The target is a bacterial polymer-forming cytoskeletal protein, or possibly one domain of it. The site is a pair of strands near its C-terminal end, with the turn between them and the tail beyond.

Target sequence: MSRNNDFAGQYSRIENTTSLKGEIVSSGDFRVDGILEGSIKIKGKIVVGKEGLIDGTINCESADIEGKIKGKINVAGSINLRSTAIVEGEVTIGKLIVESGASLNAKCRMKKDELSDDIKILPKINKDHEKTA

Starting 94-residue minibinder: DSEESEDLEAVFNLVYREKPDGSFVLLMKGTATYNGFTESFEIDEEVFEEFMEEYEDVIKDGDFKLVLDPYVELEEDGPPTKFGFNMEFEKKNQ

Predicted complex (target, then binder):
Amino acid sequence: MSRNNDFAGQYSRIENTTSLKGEIVSSGDFRVDGILEGSIKIKGKIVVGKEGLIDGTINCESADIEGKIKGKINVAGSINLRSTAIVEGEVTIGKLIVESGASLNAKCRMKKDELSDDIKILPKINKDHEKTA
Amino acid sequence: DSEESEDLEAVFNLVYREKPDGSFVLLMKGTATYNGFTESFEIDEEVFEEFMEEYEDVIKDGDFKLVLDPYVELEEDGPPTKFGFNMEFEKKNQ
Repeated sequence: MSRNNDFAGQYSRIENTTSLKGEIVSSGDFRVDGILEGSIKIKGKIVVGKEGLIDGTINCESADIEGKIKGKINVAGSINLRSTAIVEGEVTIGKLIVESGASLNAKCRMKKDELSDDIKILPKINKDHEKTA
Repeated sequence: DSEESEDLEAVFNLVYREKPDGSFVLLMKGTATYNGFTESFEIDEEVFEEFMEEYEDVIKDGDFKLVLDPYVELEEDGPPTKFGFNMEFEKKNQ
């Protein structure tokens, strides 16, 4: 299965042969397999492939990372750091998923926006263990 | 009269990486804030090893994922009794 099928619809892509310095703005999904120095703002999902490198600022709705990121990552929803991911810097997210093998060394800001929903009373743990941090 | 400024926010440093012997490091330190209330938390090596014993069956194959998801626990008419995040280790094949 090709990694290009990580998206439900249209997406843009930086191939691994390409380096870009500057700013990318897209209303759709985006895949980075090359080098980006600067900023990228996506109104959808970003995928950073194993050969991808971003040095700078990322803003998106969700992210799936196999490559390297240094800088600031702002994800409104979930970020998934795959086994080969290396992430350093600052990360702002709603939910963090880190696969075995990944490397993350960051100052994290985790936010849950409650403007549209009530915060429900939750059990203190899920059923995998009895204590949480 | 619109007072939807109550957000859960956690700010923390996190180090996650695998060691050469197949084990891994998970260190966290920071604070969580909800509705003006702040709680501190820390996962050092000793706290993490206690969790590792609990999750040994999930972790030993080396094919797992760590999931952090924020939560708030409230009394119906008072300040939050608990807030922070759930931390789970799961098999990663989905």

Binder strand 1 pairs with the backbone of target L104 to K112, while strand 4 pairs with target L96 to S100. All structures and binding effects here come from computation, not experiment. Each mutant is compared with the baseline, the best design so far. Residues belong to the binder unless marked as the target's.

## Mutant 1

Q: Loop residue E3 has no steady target contact. What does E3L do?

A: Predicted affinity is about the same, and the baseline stays. Leucine finds no partner either, which probably explains the indifference.

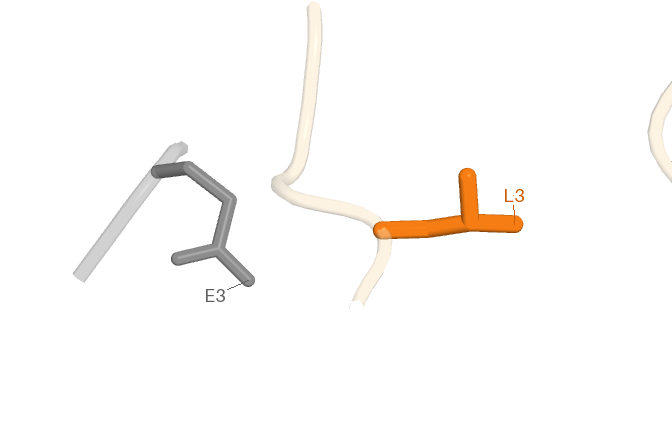
E3L, with no target residue near enough to draw; close-ups show old side chains in gray, new ones in orange and target residues in blue. Dashes in these pictures mark polar contacts in a single prediction; some don't hold up in repeat predictions, and the text doesn't count them.

## Mutant 2

Q: Loop residue E6 grazes target E114. Does reversing its charge with E6K matter?

A: Predicted binding holds level, so the edit is dropped. K6 rests against target E114, but a loop contact may be too mobile to help.

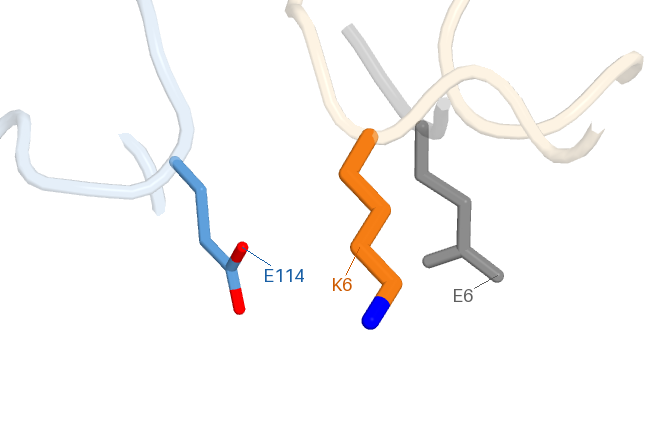
E6K beside target E114.

## Mutant 3

Q: What about E6H, G62D, Y71F and F85Y? E6 grazes target E114, the loop backbone at G62 hydrogen-bonds to target S100, Y71 has no steady partner, and F85 brushes target M110.

A: Predicted affinity is lower, and the baseline stays. D62 keeps the bond and F71 meets target D118, but Y85 has no partner and E18 loses target G101. No single edit can be blamed.

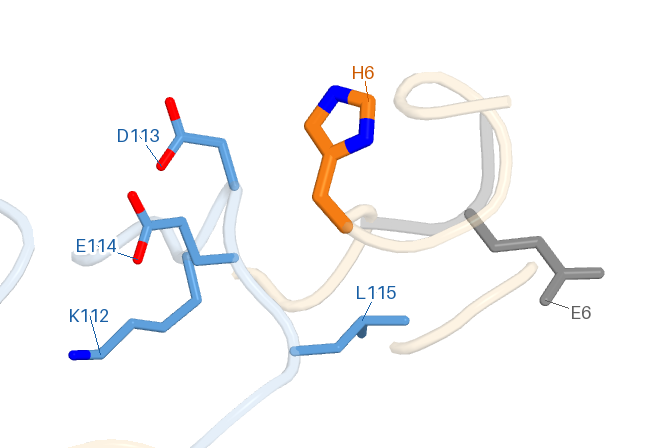
E6H near target K112, D113, E114 and L115.

## Mutant 4

Q: Y34 in strand 2 lies against target I119, while E4 and helix residues E54 and Y55 lack steady contacts. How do E4N, Y34P, E54D and Y55R fare?

A: They are predicted to impair binding greatly and are discarded. R55 reaches target D128, but P34 loses target I119 and the binder shifts. Proline, lacking a backbone NH, may disrupt the strand.

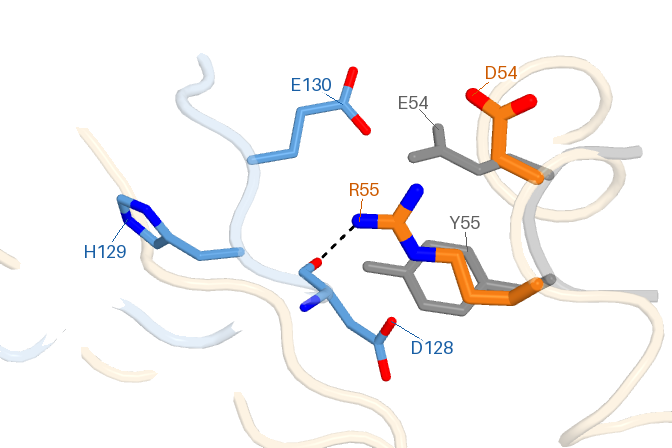
Y55R and E54D with target D128, H129 and E130.

## Mutant 5

Q: In strand 4, P70 rests on target M110 and K112, and E73 skims target K124. What follows from P70R and E73Y?

A: Predicted affinity hardly moves, and neither edit is kept. R70 hydrogen-bonds to the backbone of target K111 and K112, while Y73 has no partner. The cost of immobilizing arginine may offset its new bonds.

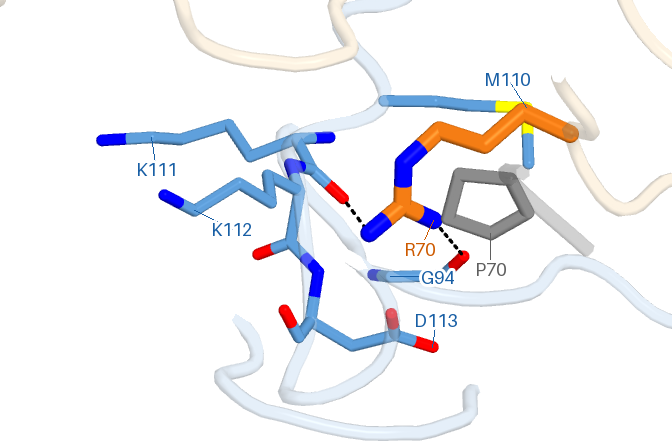
P70R among target G94 and M110 to D113.

## Mutant 6

Q: What happens with F51L, Y55P, L68I and L74F? L68 meets target L96 through backbone and side chain, L74 brushes target I119 and I121, and helix residues F51 and Y55 have no steady partners.

A: Predicted affinity is far lower, so the baseline stands. None of the new residues holds the target, and G62 and F64 lose their bonds to target S100. A proline in the helix or altered branching at 68 could be displacing strand 4.

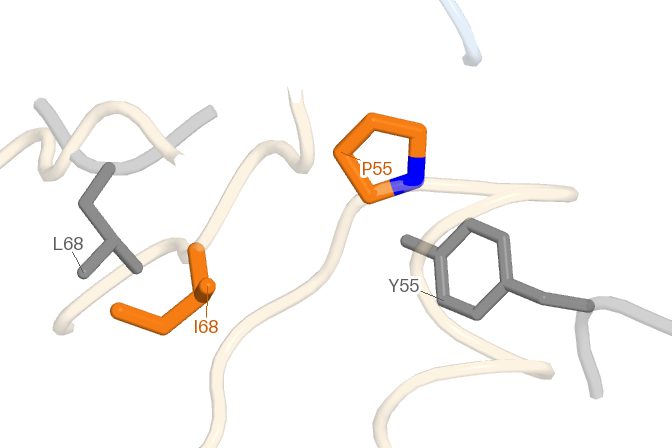
L68I and Y55P, with the old binder laid onto the new pose.

## Mutant 7

Q: E18 hydrogen-bonds to the backbone of target G101, and F64 both bonds to and leans on target S100. What do E18K and F64L do?

A: The pair is predicted to impair binding and is dropped. K18 still touches target G101 without the bond, and L64 keeps only backbone pairing with target S100. A looser hold on the target's turn is a plausible cause.

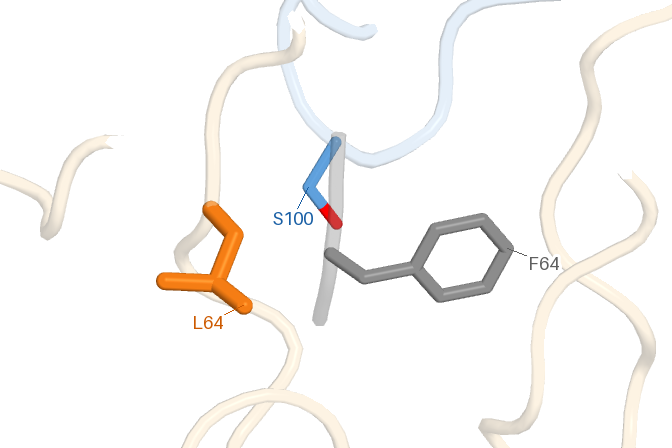
F64L beside target S100.

## Mutant 8

Q: Neither E4 in a loop nor E88 in strand 6 steadily touches the target. Do E4M and E88S matter?

A: Predicted binding is essentially unchanged, as is the baseline. The pose shifts, but both positions remain outside the interface.

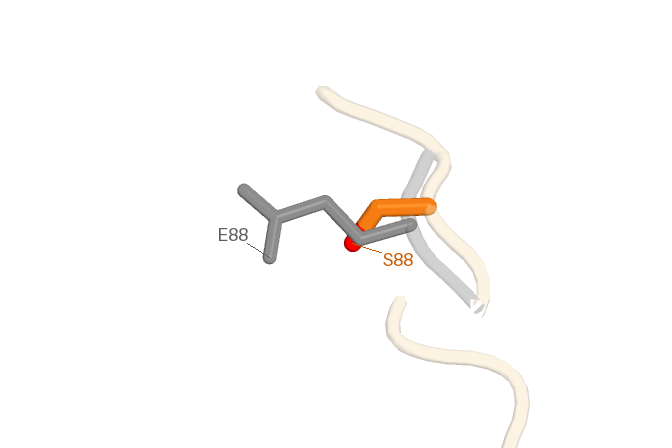
E88S, with no target residue close enough to show.

## Mutant 9

Q: Y16 in strand 1 sits against target V98 and A102 and pairs with the backbone of target L104. What does removing its hydroxyl with Y16F do?

A: Predicted affinity is higher, and this becomes the baseline. F16 keeps the pairing and lies against target V98 and S100, while F24 also reaches target S100. The less polar ring may settle better against the turn, although E18 loses target G101.

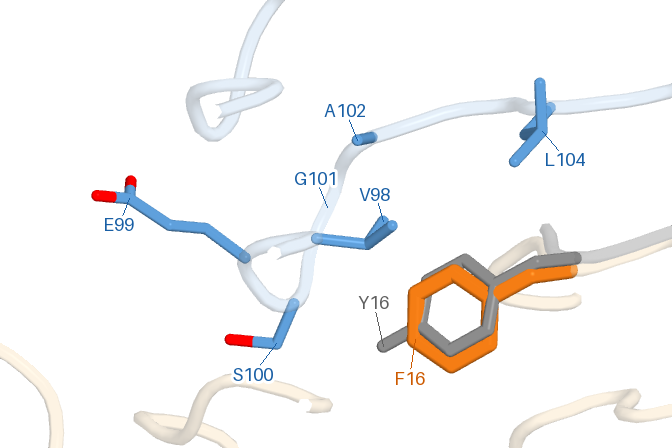
Y16F with target V98 to A102 and L104.

## Mutant 10

Q: V11 touches target R109, L66 pairs with target V98, D69 touches target K95, and V72 meets target I119. How do V11E, L66I, D69E and V72I fare?

A: Together they are predicted to improve binding, and all are carried forward. E11 forms salt bridges with target K107 and R109, and E69 with target K95, while both isoleucines preserve the earlier contacts. Charge matching probably helps, though E9 gives up target R109 and no edit is tested alone.

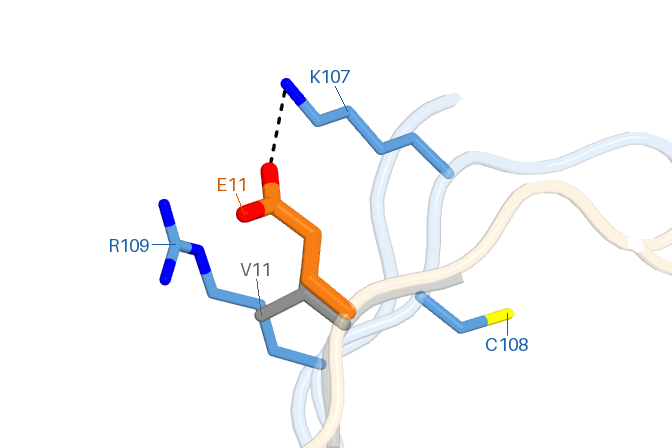
V11E beside target K107, C108 and R109.

## Mutant 11

Q: M87 has no steady partner, while loop residue K92 hydrogen-bonds to target S83 and S100 and touches target E99. What comes of M87I and K92I?

A: Predicted affinity stays level, and the baseline remains. I87 makes no contact, and I92 retains only target E99, suggesting that the lysine's bonds add little net benefit.

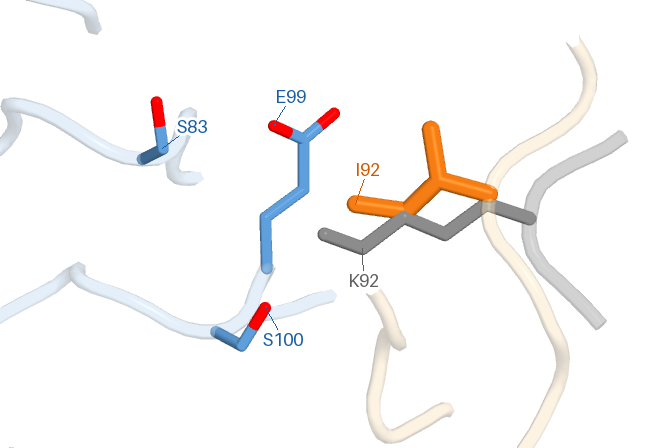
K92I with target S83, E99 and S100.

## Mutant 12

Q: E3 still lacks a steady partner. What does E3L do on this baseline?

A: There is no appreciable change in predicted binding, and the edit is left out. L3 stays clear of the target despite a shifted pose.

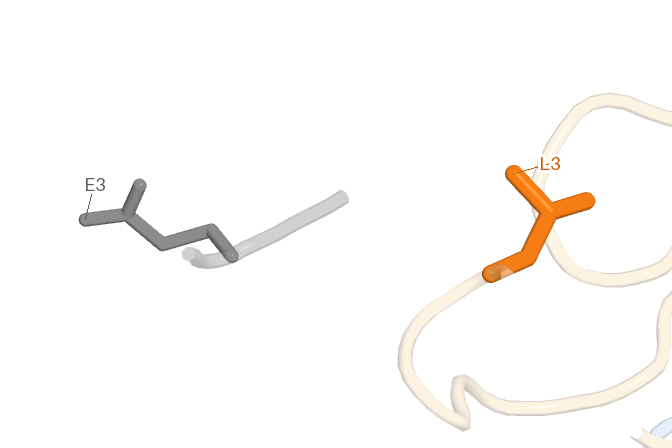
E3L, with the old binder overlaid on the new pose.

## Mutant 13

Q: What about V15M, F16Y, F24Y and E75D? V15 grazes target L104 and N105, F16 rests on target V98 and S100, F24 meets target S100, and E75 has no partner.

A: Predicted affinity is similar, so none is kept. M15 lies against target N105, Y16 returns to target A102, and Y24 retains target S100. Either the other edits compensate for restoring tyrosine, or phenylalanine's advantage at 16 depends on context.

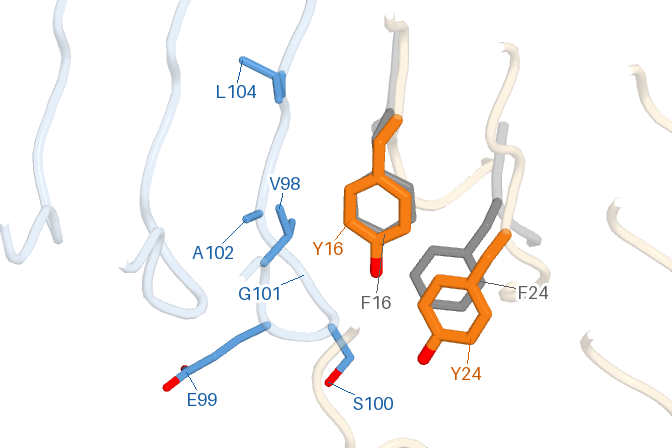
F16Y and F24Y around target V98 to A102 and L104.

## Mutant 14

Q: In strand 1, E9 touches target K111 and A10 pairs with the backbone of target M110. What do E9D and A10I do?

A: Higher predicted affinity makes this the new baseline. D9 forms a salt bridge with target R109, and I10 adds side-chain contact with target M110, though E69 loses its bridge to target K95. The charge pair, the added nonpolar packing or both could be responsible.

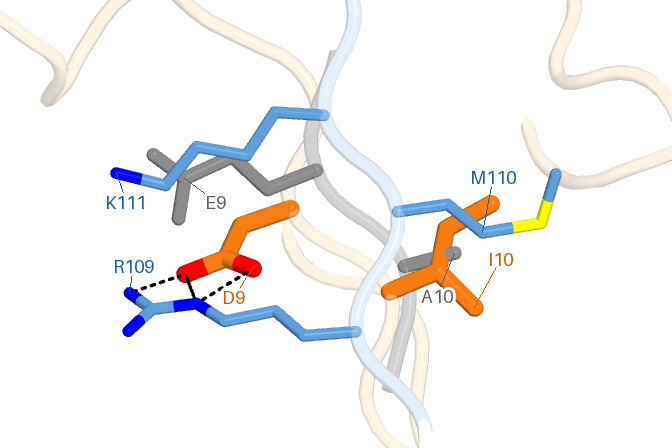
A10I and E9D with target R109, M110 and K111.

## Mutant 15

Q: T81 in strand 5 makes no steady target contact. Does T81L matter?

A: Predicted binding is about the same, and T81 stays. Leucine likewise sits outside the interface.

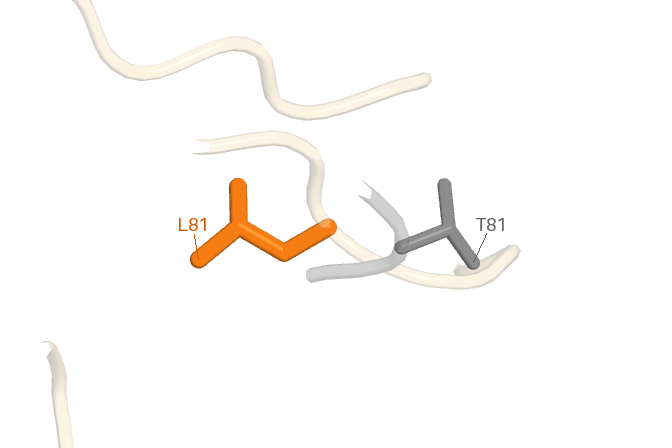
T81L, with no target residue within drawing range.

## Mutant 16

Q: V15 in strand 1 only brushes target L104 and N105. What follows from V15Q?

A: The edit is predicted to impair binding severely and is discarded. Q15 has no steady partner, the pose shifts, and neighbors L14 and F16 lose their backbone bonds to target A106 and L104. Valine may help hold the strand in shape. Since methionine is tolerated in mutant 13, glutamine's polarity is a likelier problem than its lack of branching.

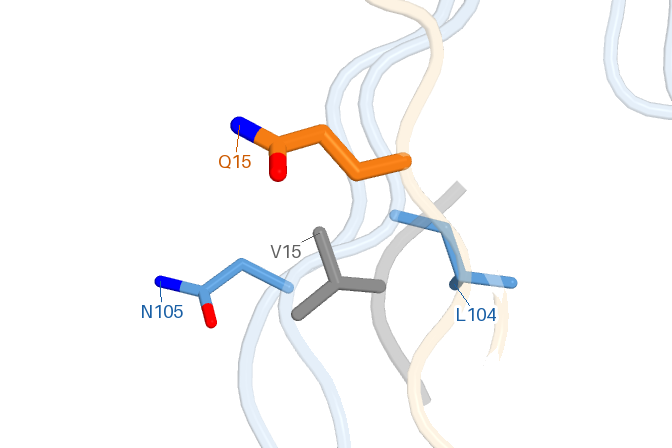
V15Q near target L104 and N105.

## Mutant 17

Q: E73 now rests against target K124, while loop residue E75 has no partner. How do E73L and E75D fare?

A: Predicted affinity is little changed, and neither is adopted. L73 merely skims target I119 and D75 stays free, so the contact with target K124 seems dispensable.

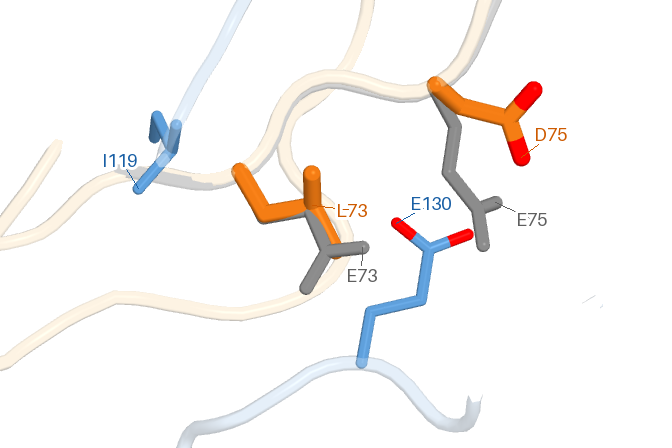
E73L and E75D with target I119 and E130.

## Mutant 18

Q: E6 still grazes target E114. What does E6K do on this baseline?

A: The edit is neutral for predicted binding and is dropped. K6 again settles against target E114, where opposite charges apparently bring little benefit.

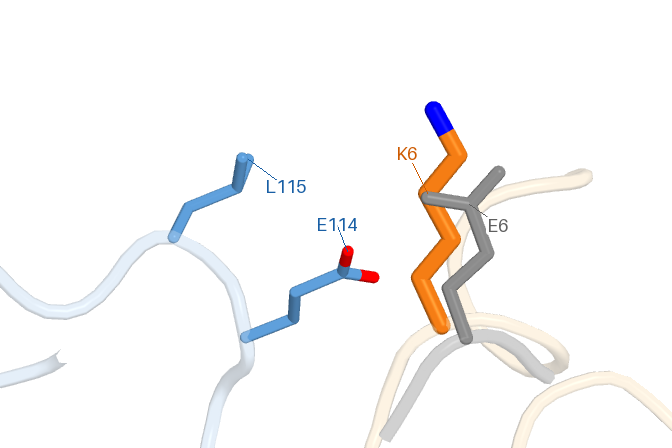
E6K beside target E114 and L115.

## Mutant 19

Q: F24 touches target S100, Y55 touches target H129, D63 brushes target S100, and E88 has no partner. What happens with F24M, Y55F, D63W and E88G?

A: Predicted affinity is lower, and the baseline stands. M24 reaches target S100 and G101, but F55 loses target H129, and W63 makes only glancing contacts. G62 and K92 lose their bonds to target S100, perhaps because tryptophan disturbs the loop, though the edits cannot be separated.

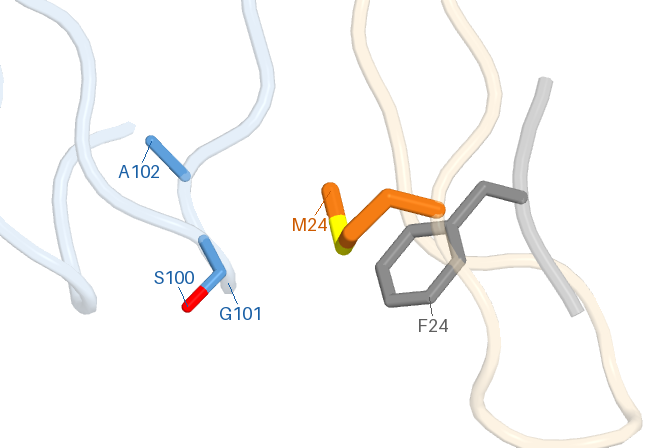
F24M with target S100, G101 and A102.

## The resulting design

The best design is mutant 14, carrying E9D, A10I, V11E, Y16F, L66I, D69E and V72I. Its predicted affinity is far higher than that of the starting design, and its interface is modelled with confidence.

Final sequence: DSEESEDLDIEFNLVFREKPDGSFVLLMKGTATYNGFTESFEIDEEVFEEFMEEYEDVIKDGDFKIVLEPYIELEEDGPPTKFGFNMEFEKKNQ

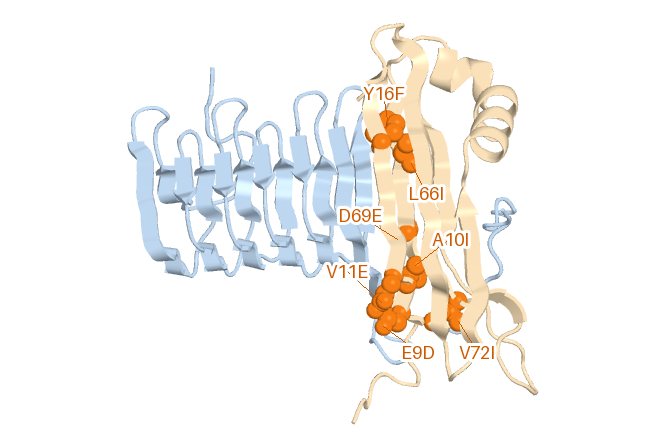
The final complex, with the target pale blue, the binder pale orange and the changed side chains as orange spheres.

## What this target wants

The predictions favor two binder strands paired with the target's backbone: positions 8, 10, 12, 14 and 16 along target K112 to L104, and 64, 66 and 68 along target S100 to L96. Nonpolar side chains suit these positions, with I10 and F12 on target M110, L14 on target L104, and L68 on target L96. Aromatic rings at 16, 24 and 64 gather around target S100, and Y16F is the only edit predicted to improve binding on its own.

Acidic residues at 9 and 11 complement target R109, although their predicted gains come alongside other edits. Position 15 appears to need a nonpolar side chain despite scarcely meeting the target.

The predictions argue against glutamine at 15 and, less directly, against prolines at 34 or 55 and changes that loosen the hydrogen bonds to target S100. Edits confined to the N-terminal loop or to positions such as 81 and 88 offer little predicted gain.